# Mutating a nanobody against 3-hydroxyacyl-ACP dehydratase

Target, a 3-hydroxyacyl-ACP dehydratase from Bacteroidales: MLLNSYFEITNKVATDDGFRYSVKLNPDHEVYKGHFPGMPVCPGVCSTQMIRECIQEATGVKLLISELKQVKFSSLITPNENPNLDIVFSLSDEGDSYKTKCTIESGDTTFLTLKGELKKMQ

Starting nanobody: QVQLQESGGGLVQAGGSLRLSCAASGSISRDDVLGWYRQAPGKQRELVAVIVLRVLQYADSVKGRFTISRDNAKNTVYLQMDSLRPEDTAVYYCNAKKRLKSPEGYWGQGTQVTVSS

This is the structural model for those sequences.
């Protein structure tokens, strides 16, 4: 339930083998009061939830992260310095789940790389 | 084996509307990249509109005037063309493929759209 509170979707496009969701973070979100006072940093759990919510938007299917094979945090996301992010992902429909590879990036900077699986929740 | 057949082309005056249909024989997945392309005489074929899952994308020249949609129950993709201009004159092709830039995929035979001034 981060969409339209923690972040908003500003653009959506199909790419060669997936999708690019442009998002804008809310640097005034209440989570940053605790993470961290005086220096807002996106929590890793919020980043993975934001990815899930973007994939839910693209597919129209309620999803739950069922497996994370790889999560690599390459740089901290500081919403005051990098409020505009691209979430780039591919999907493979496995029937009852989607396999995904995803990055969160801005310009030439990669913040997060994720490889995992999302179960379809009817 | 998917076969695609376009219909709905024709002659229309500038400012008019047409609705193109593309019926598919065989199954198309929600994950398939469905699109409309067009080719004017002496020009290269160009992308007009794409739909994949719930994501829609348009060429800048048609944004706001054209609408792509799909009806999964009828196995059909549509292109609603409004505010037509003479520059929209072309043969319109339906396409289905697994990836946007895939060299493989299924093409229809095309339907002619002619917009007179």
């Amino acid at each position: 339930m981060l969409l339209n509170s923690y972040f908003e979707i500003t653009n959506k496009v199909a790419t060669d083998d997936g999708f690019r969701y442009s998002v804008k973070l809310n640097p005034d979100h209440e989570v940053y009061k605790g993470h961290f006072p005086g220096m807002p940093v996106c929590p890793g759990v919020c980043s993975t939830q934001m990815i899930r919510e973007c994939i839910q938007e693209a597919t129209g299917v309620k999803l739950l992260i069922s497996e994370l094979k790889q999560v690599k945090f390459s740089s901290l996301i500081t919403p005051n310095e990098n409020p505009n992010l691209d979430i780039v992902f591919s999907l493979s429909d496995e029937g009852d789940s989607y396999k995904t590879k995803c990055t969160i990036e801005s310009g030439d900077t990669t913040f997060l790389t994720l490889k995992g699986e999302l179960k379809k929740m009817q | 084996q998917v076969q695609l057949q376009e219909s709905g082309g024709g002659l229309v005056q500038a400012g008019g509307s047409l609705r193109l249909s593309c019926a598919a024989s065989g199954s198309i997945s929600r994950d398939d990249v469905l699109g409309w392309y067009r080719q004017a005489p002496g020009k290269q074929r160009e992308l007009v509109a794409v739909i994949v899952l719930r994501v829609l994308q348009y060429a800048d020249s048609v944004k706001g005037r054209f609408t792509i949609s799909r009806d999964n129950a009828k196995n059909t993709v549509y292109l609603q063309m409004d505010s037509l201009r003479p520059e929209d004159t072309a043969v319109y092709y339906c396409n289905a493929k697994k990836r946007l830039k895939s060299p493989e995929g299924y093409w229809g035979q095309g339907t002619q759209v002619t917009v007179s001034s």

The site combines a hydrophobic patch (target V13, F19 and Y21), a helix end (A58 and T59) and an acidic loop (D16 and D17). The nanobody's CDR2 covers the patch and helix end, CDR3 meets the loop, and CDR1 lies near target T59 and D93. Numbering is sequential along each chain.

All structures and binding changes are computed predictions, not measurements. Each design is compared with its parent, the best sequence so far.

## Design 1: L100F

L100F in CDR3 ranks far worse. The leucine rests against target T15 and D16 and shares a backbone hydrogen bond with D16. The variant cannot be placed reliably, so a poor fit of the larger ring is only an inference.

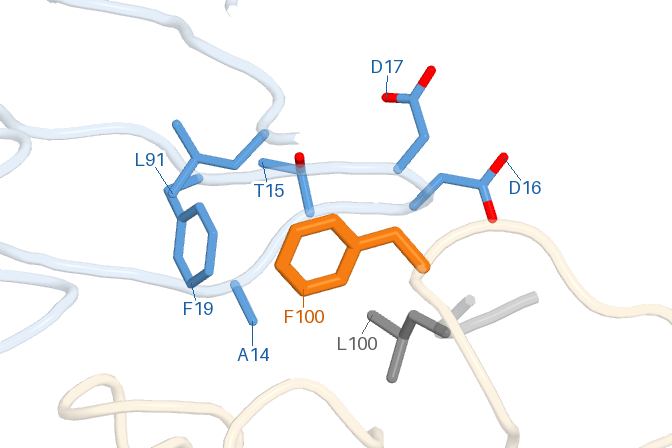
L100F laid onto the parent's pose near target T15 and D16, with the old side chain gray, the new one orange and target residues blue. Only one of the repeated predictions is pictured each time, with dashes for its possible hydrogen bonds; the text follows the consensus of the predictions, so the two can differ.

## Design 2: V52A

With V52A in CDR2, predicted affinity falls sharply. The valine touches target F19, and alanine may cover that ring too poorly, though no dependable pose emerges to show it.

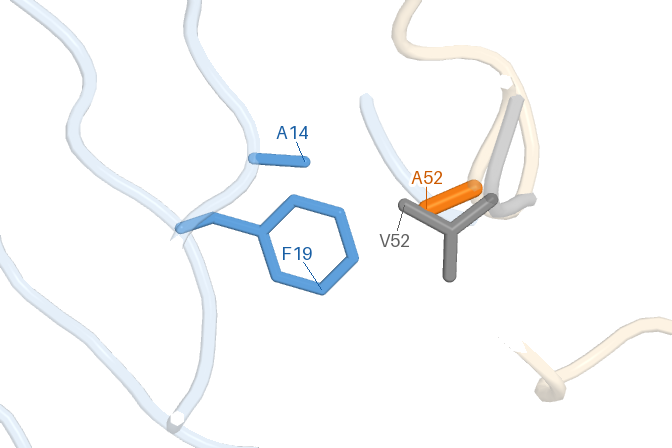
V52A beside target A14 and F19.

## Design 3: V52I, V55L and K101R

Together, V52I, V55L and K101R rank worse. I52 still touches target F19, and R101 adds a salt bridge to target D17, but L55 trades target Y21 and A58 for A14. Poorer seating in the patch may outweigh the new charge pair.

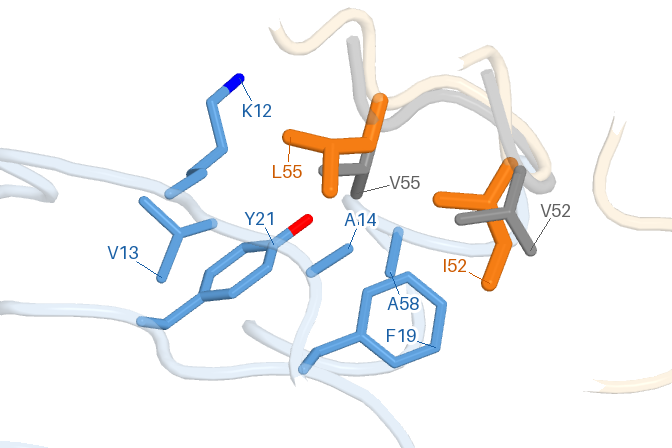
V55L and V52I among target V13, F19, Y21 and A58.

## Design 4: D31H, R99G and K101G

D31H, R99G and K101G are jointly predicted to be beneficial, and this design becomes the parent. D31 sits close to another negative charge, target D93, whereas H31 contacts D93 and hydrogen-bonds to target Y98. In CDR3, G99 gives up only a glancing contact with the acidic loop, and G101 bonds to target D16 backbone to backbone. Relief of charge repulsion is a plausible cause, but this design does not separate the mutations.

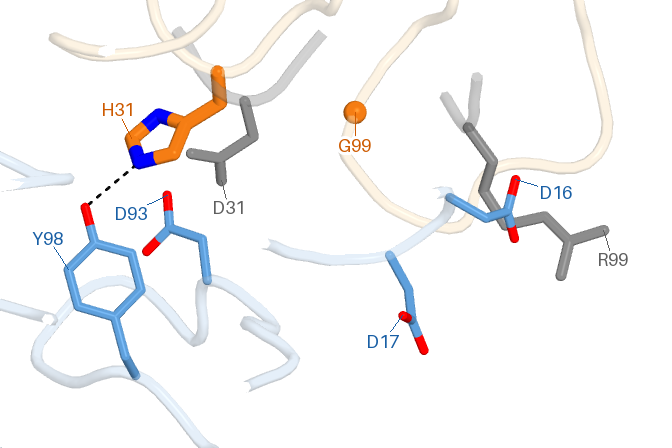
D31H and R99G with target D16, D17, D93 and Y98.

## Design 5: Q57T

Predicted affinity rises with Q57T, which is carried forward. Both side chains touch target V13 and hydrogen-bond to the backbone of target A14. Nanobody V55 regains contact with V13, while nanobody K97 loses a bond to target D16. The shorter threonine may do the same job with less flexibility to surrender.

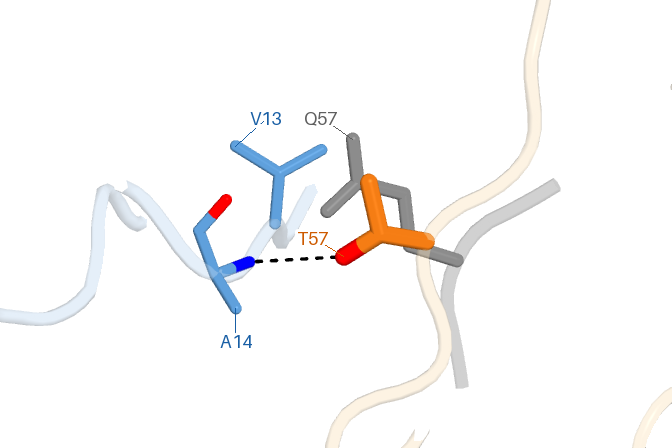
Q57T next to target V13 and A14.

## Design 6: R54K, L100V and G101A

The combination of R54K, L100V and G101A ranks far worse. K54 keeps the backbone bond to target A58 but no longer nestles against A58 and T59. V100 only grazes the acidic loop, and A101 loses the bond to target D16. Either the helix end or the loop could account for the drop.

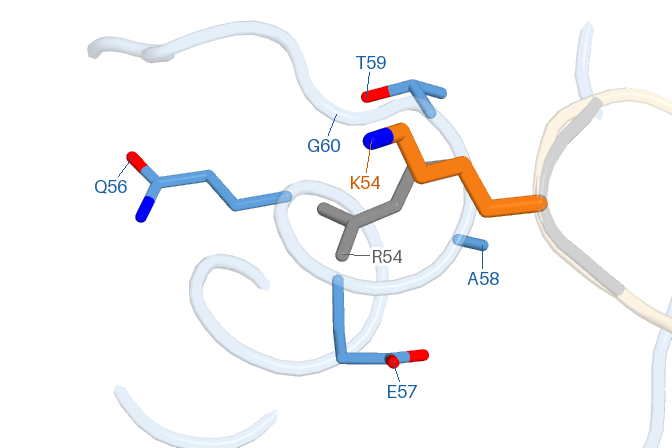
R54K beside target A58, T59 and G60.

## Design 7: R30N

R30N is predicted to be deleterious. The arginine hydrogen-bonds to the backbone of target T59, while asparagine, probably too short to reach, makes no lasting contact.

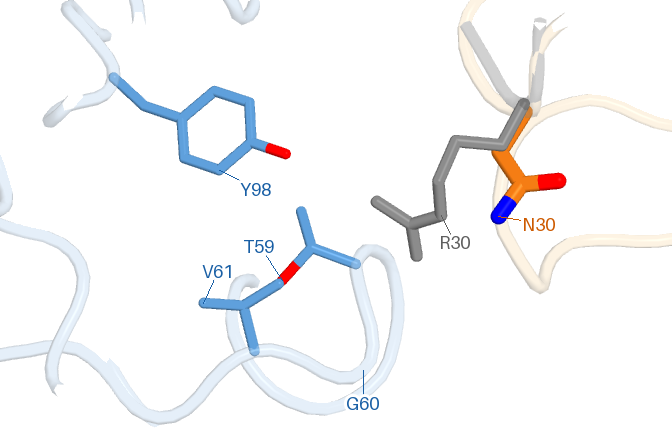
R30N with target T59, G60, V61 and Y98.

## Design 8: V55M

V55M lowers predicted affinity steeply. The valine sits among target V13, F19, Y21 and A58. The variant has no trustworthy pose, but a long methionine may overfill a space suited to a compact, branched residue.

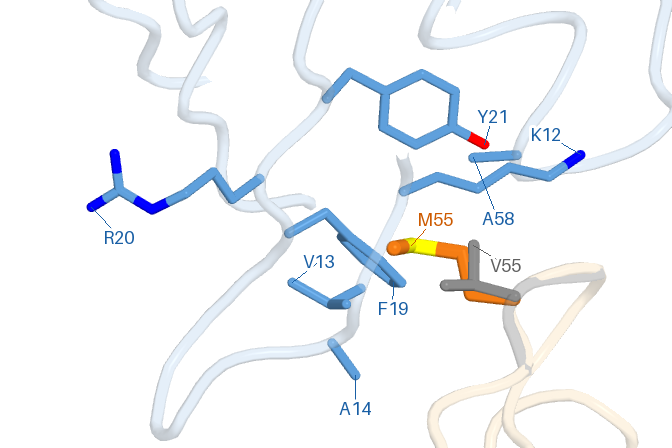
V55M laid onto the parent's pose among target V13, F19, Y21 and A58.

## Design 9: R30L, L53F and R54M

R30L, L53F and R54M together rank far below the parent. L30 loses the bond to target T59, and M54 retains target A58 but lets go of T59 and G60. F53 newly reaches target Y98, while nanobody H31 loses its hydrogen bond to that tyrosine. Added hydrophobic surface apparently does not replace these polar links.

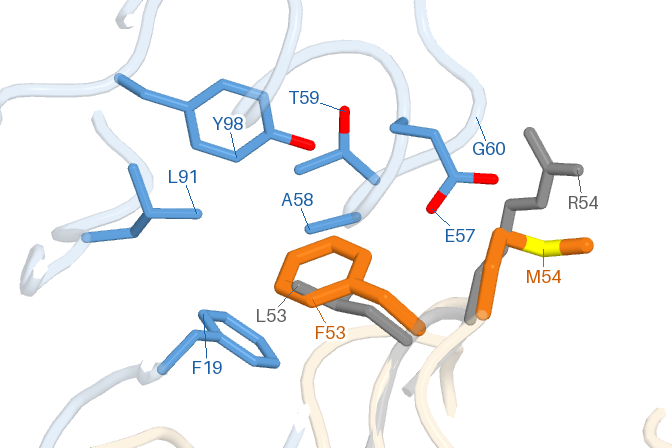
R54M and L53F with target F19, A58, T59 and Y98.

## Design 10: R30N, T57N and L100P

Predicted affinity falls heavily with R30N, T57N and L100P, and there is no reliable complex to inspect. R30N already ranks worse alone. Proline, which constrains the backbone and lacks an amide hydrogen, may also distort CDR3.

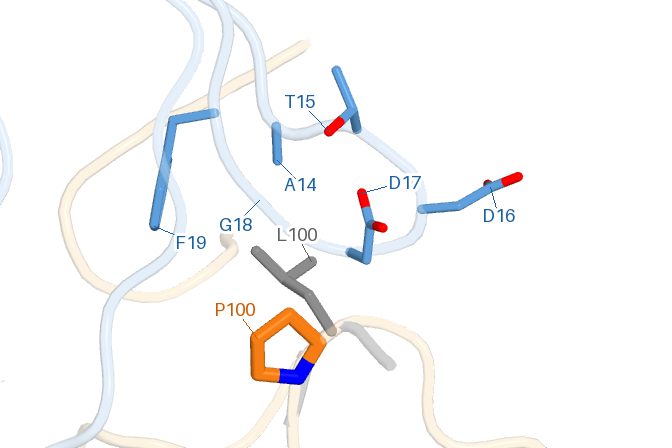
L100P laid onto the parent's pose beside target A14 through F19.

## Design 11: G99R

G99R ranks far better and gives the new parent. Glycine makes no stable contact, whereas arginine forms a salt bridge with target D17. Nanobody L100 also shifts from target D17, G18 and F19 to T15 and D16.

This restores the starting residue, which originally only brushes the loop, so its contribution seems to depend on its surroundings, perhaps nanobody G101. It also suggests that design 4 owes its gain to D31H, K101G or both.

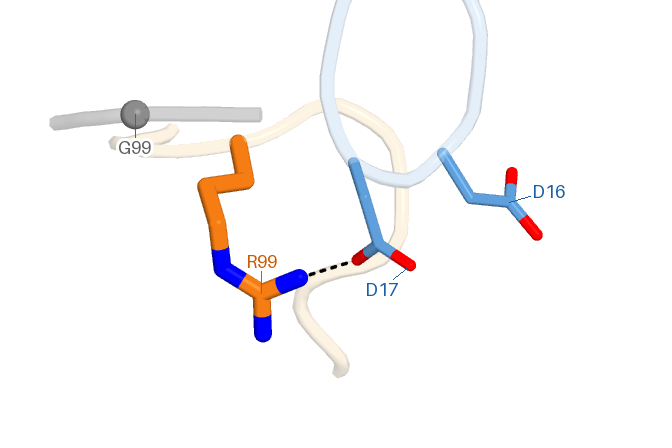
G99R beside target D16 and D17.

## Design 12: R30S

R30S is predicted to be strongly deleterious. Like asparagine, serine loses the bond to the backbone of target T59, suggesting that polarity without reach is not enough.

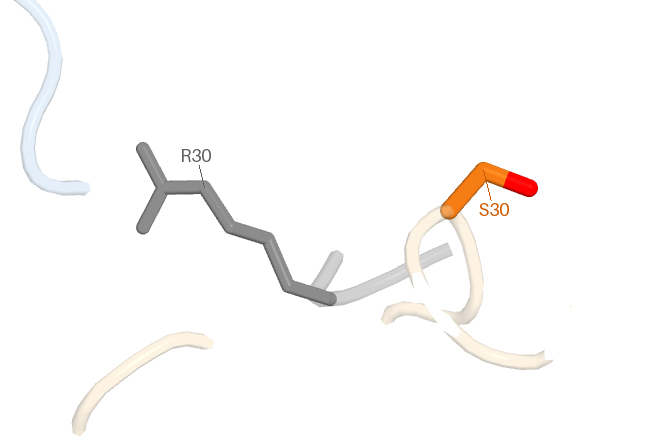
R30S with the parent laid onto the new pose and no target residue close enough to draw.

## Design 13: V55L

V55L ranks far worse. Leucine keeps all of valine's partners and adds target K12, yet nanobody T57 loses its hold on target V13 and A14. The extra bulk seems to displace a neighbor, consistent with the poor showing of larger residues here in designs 3 and 8.

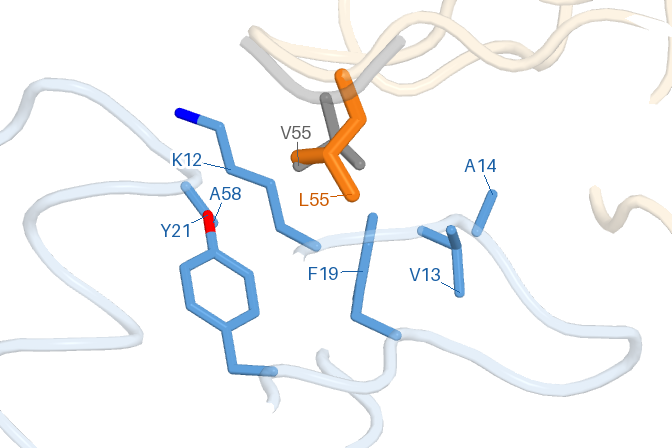
V55L among target K12, V13, F19, Y21 and A58.

## Design 14: R30F, R54F and G101S

R30F, R54F and G101S bring a large fall in predicted affinity. F30 merely skims target T59. F54 still lies against the helix end but lacks the hydrogen bond that the parent's R54 makes to the backbone of target E57. S101 stays bonded to target D16, so the loss of the arginines' hydrogen bonds is a likelier explanation, though unproven.

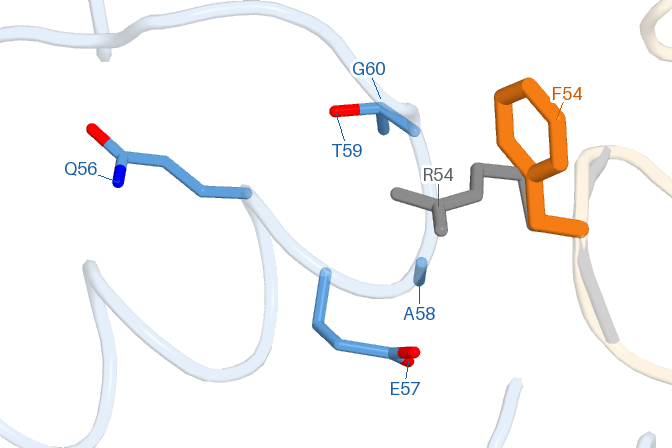
R54F beside target E57, A58, T59 and G60.

## Design 15: H31F, V52A and T57N

H31F, V52A and T57N are together predicted to be highly deleterious. F31 loses touch with target D93 and Y98, A52 still meets target F19, and N57 keeps the bond to target A14 but leaves V13. The links from nanobody R30 to target T59 and from nanobody R99 to target D17 also vanish. The disruption is widespread and cannot be assigned to one mutation.

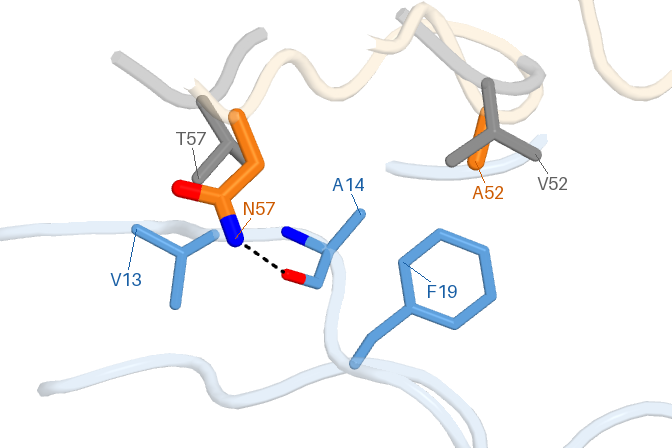
T57N and V52A with target V13, A14 and F19.

## Design 16: L100F

On the current parent, L100F again ranks far worse. Leucine lies along target A14, T15 and D16, whereas phenylalanine contacts target S92 instead. Nanobody R99 and G101 both lose their links to the acidic loop, suggesting that the ring pulls CDR3 out of position.

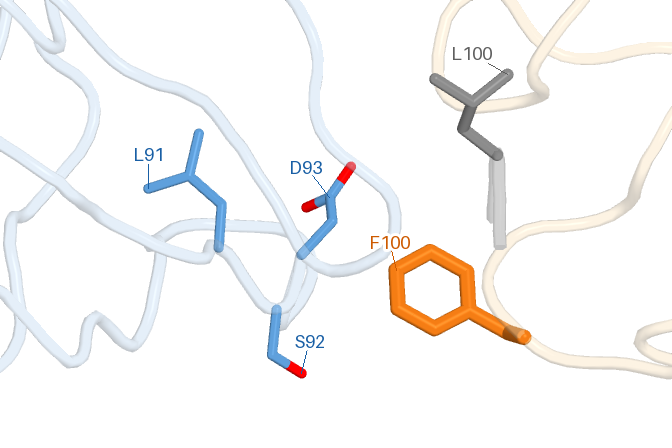
L100F near target L91, S92 and D93, with the parent laid onto the new pose.

## Design 17: R30N

Predicted affinity falls when R30N is made on this parent. As in design 7, the bond to target T59 disappears and asparagine finds no substitute.

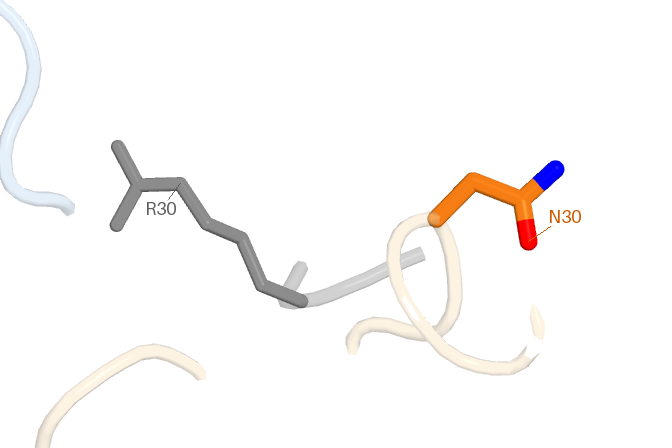
R30N with the parent laid onto the new pose and no target residue within drawing range.

## The resulting nanobody

Design 11 is the best overall and ranks far better than the start. It carries D31H, Q57T and K101G, with arginine restored at position 99.

Final sequence: QVQLQESGGGLVQAGGSLRLSCAASGSISRHDVLGWYRQAPGKQRELVAVIVLRVLTYADSVKGRFTISRDNAKNTVYLQMDSLRPEDTAVYYCNAKKRLGSPEGYWGQGTQVTVSS

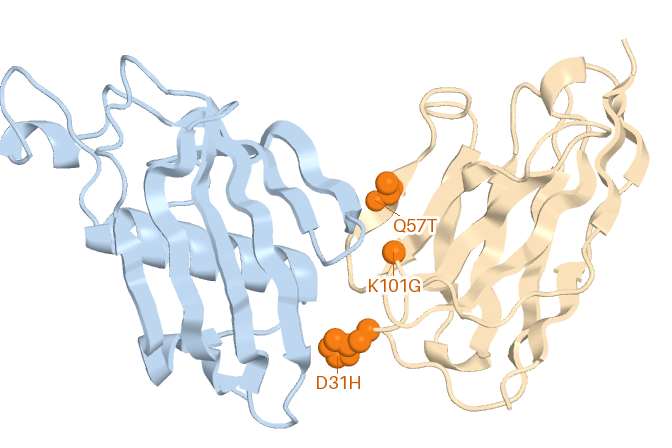
The final complex, with the target pale blue, the nanobody pale orange and side chains that differ from the start as orange spheres.

## What this target wants from a binder

At the hydrophobic patch around target F19, the predictions favor closely fitted aliphatic residues: nanobody V52, L53 and V55. Beside them, threonine is preferred to glutamine at position 57 for bonding to the backbone of target A14.

At the helix end, they favor long hydrogen-bond donors that reach the target backbone: nanobody R30 and, on evidence from combined mutations only, R54. Near target D93 and Y98, histidine appears to suit position 31 better than an acid, although that change is never tested alone.

At the acidic loop, the favored CDR3 pairs R99 with target D17, lays L100 along target A14 to D16, and bonds the backbone of G101 to target D16.

The predictions argue against shortening nanobody R30, shrinking V52, enlarging V55 or putting phenylalanine at position 100. Even a mutation that adds a contact can rank worse when neighboring residues lose theirs.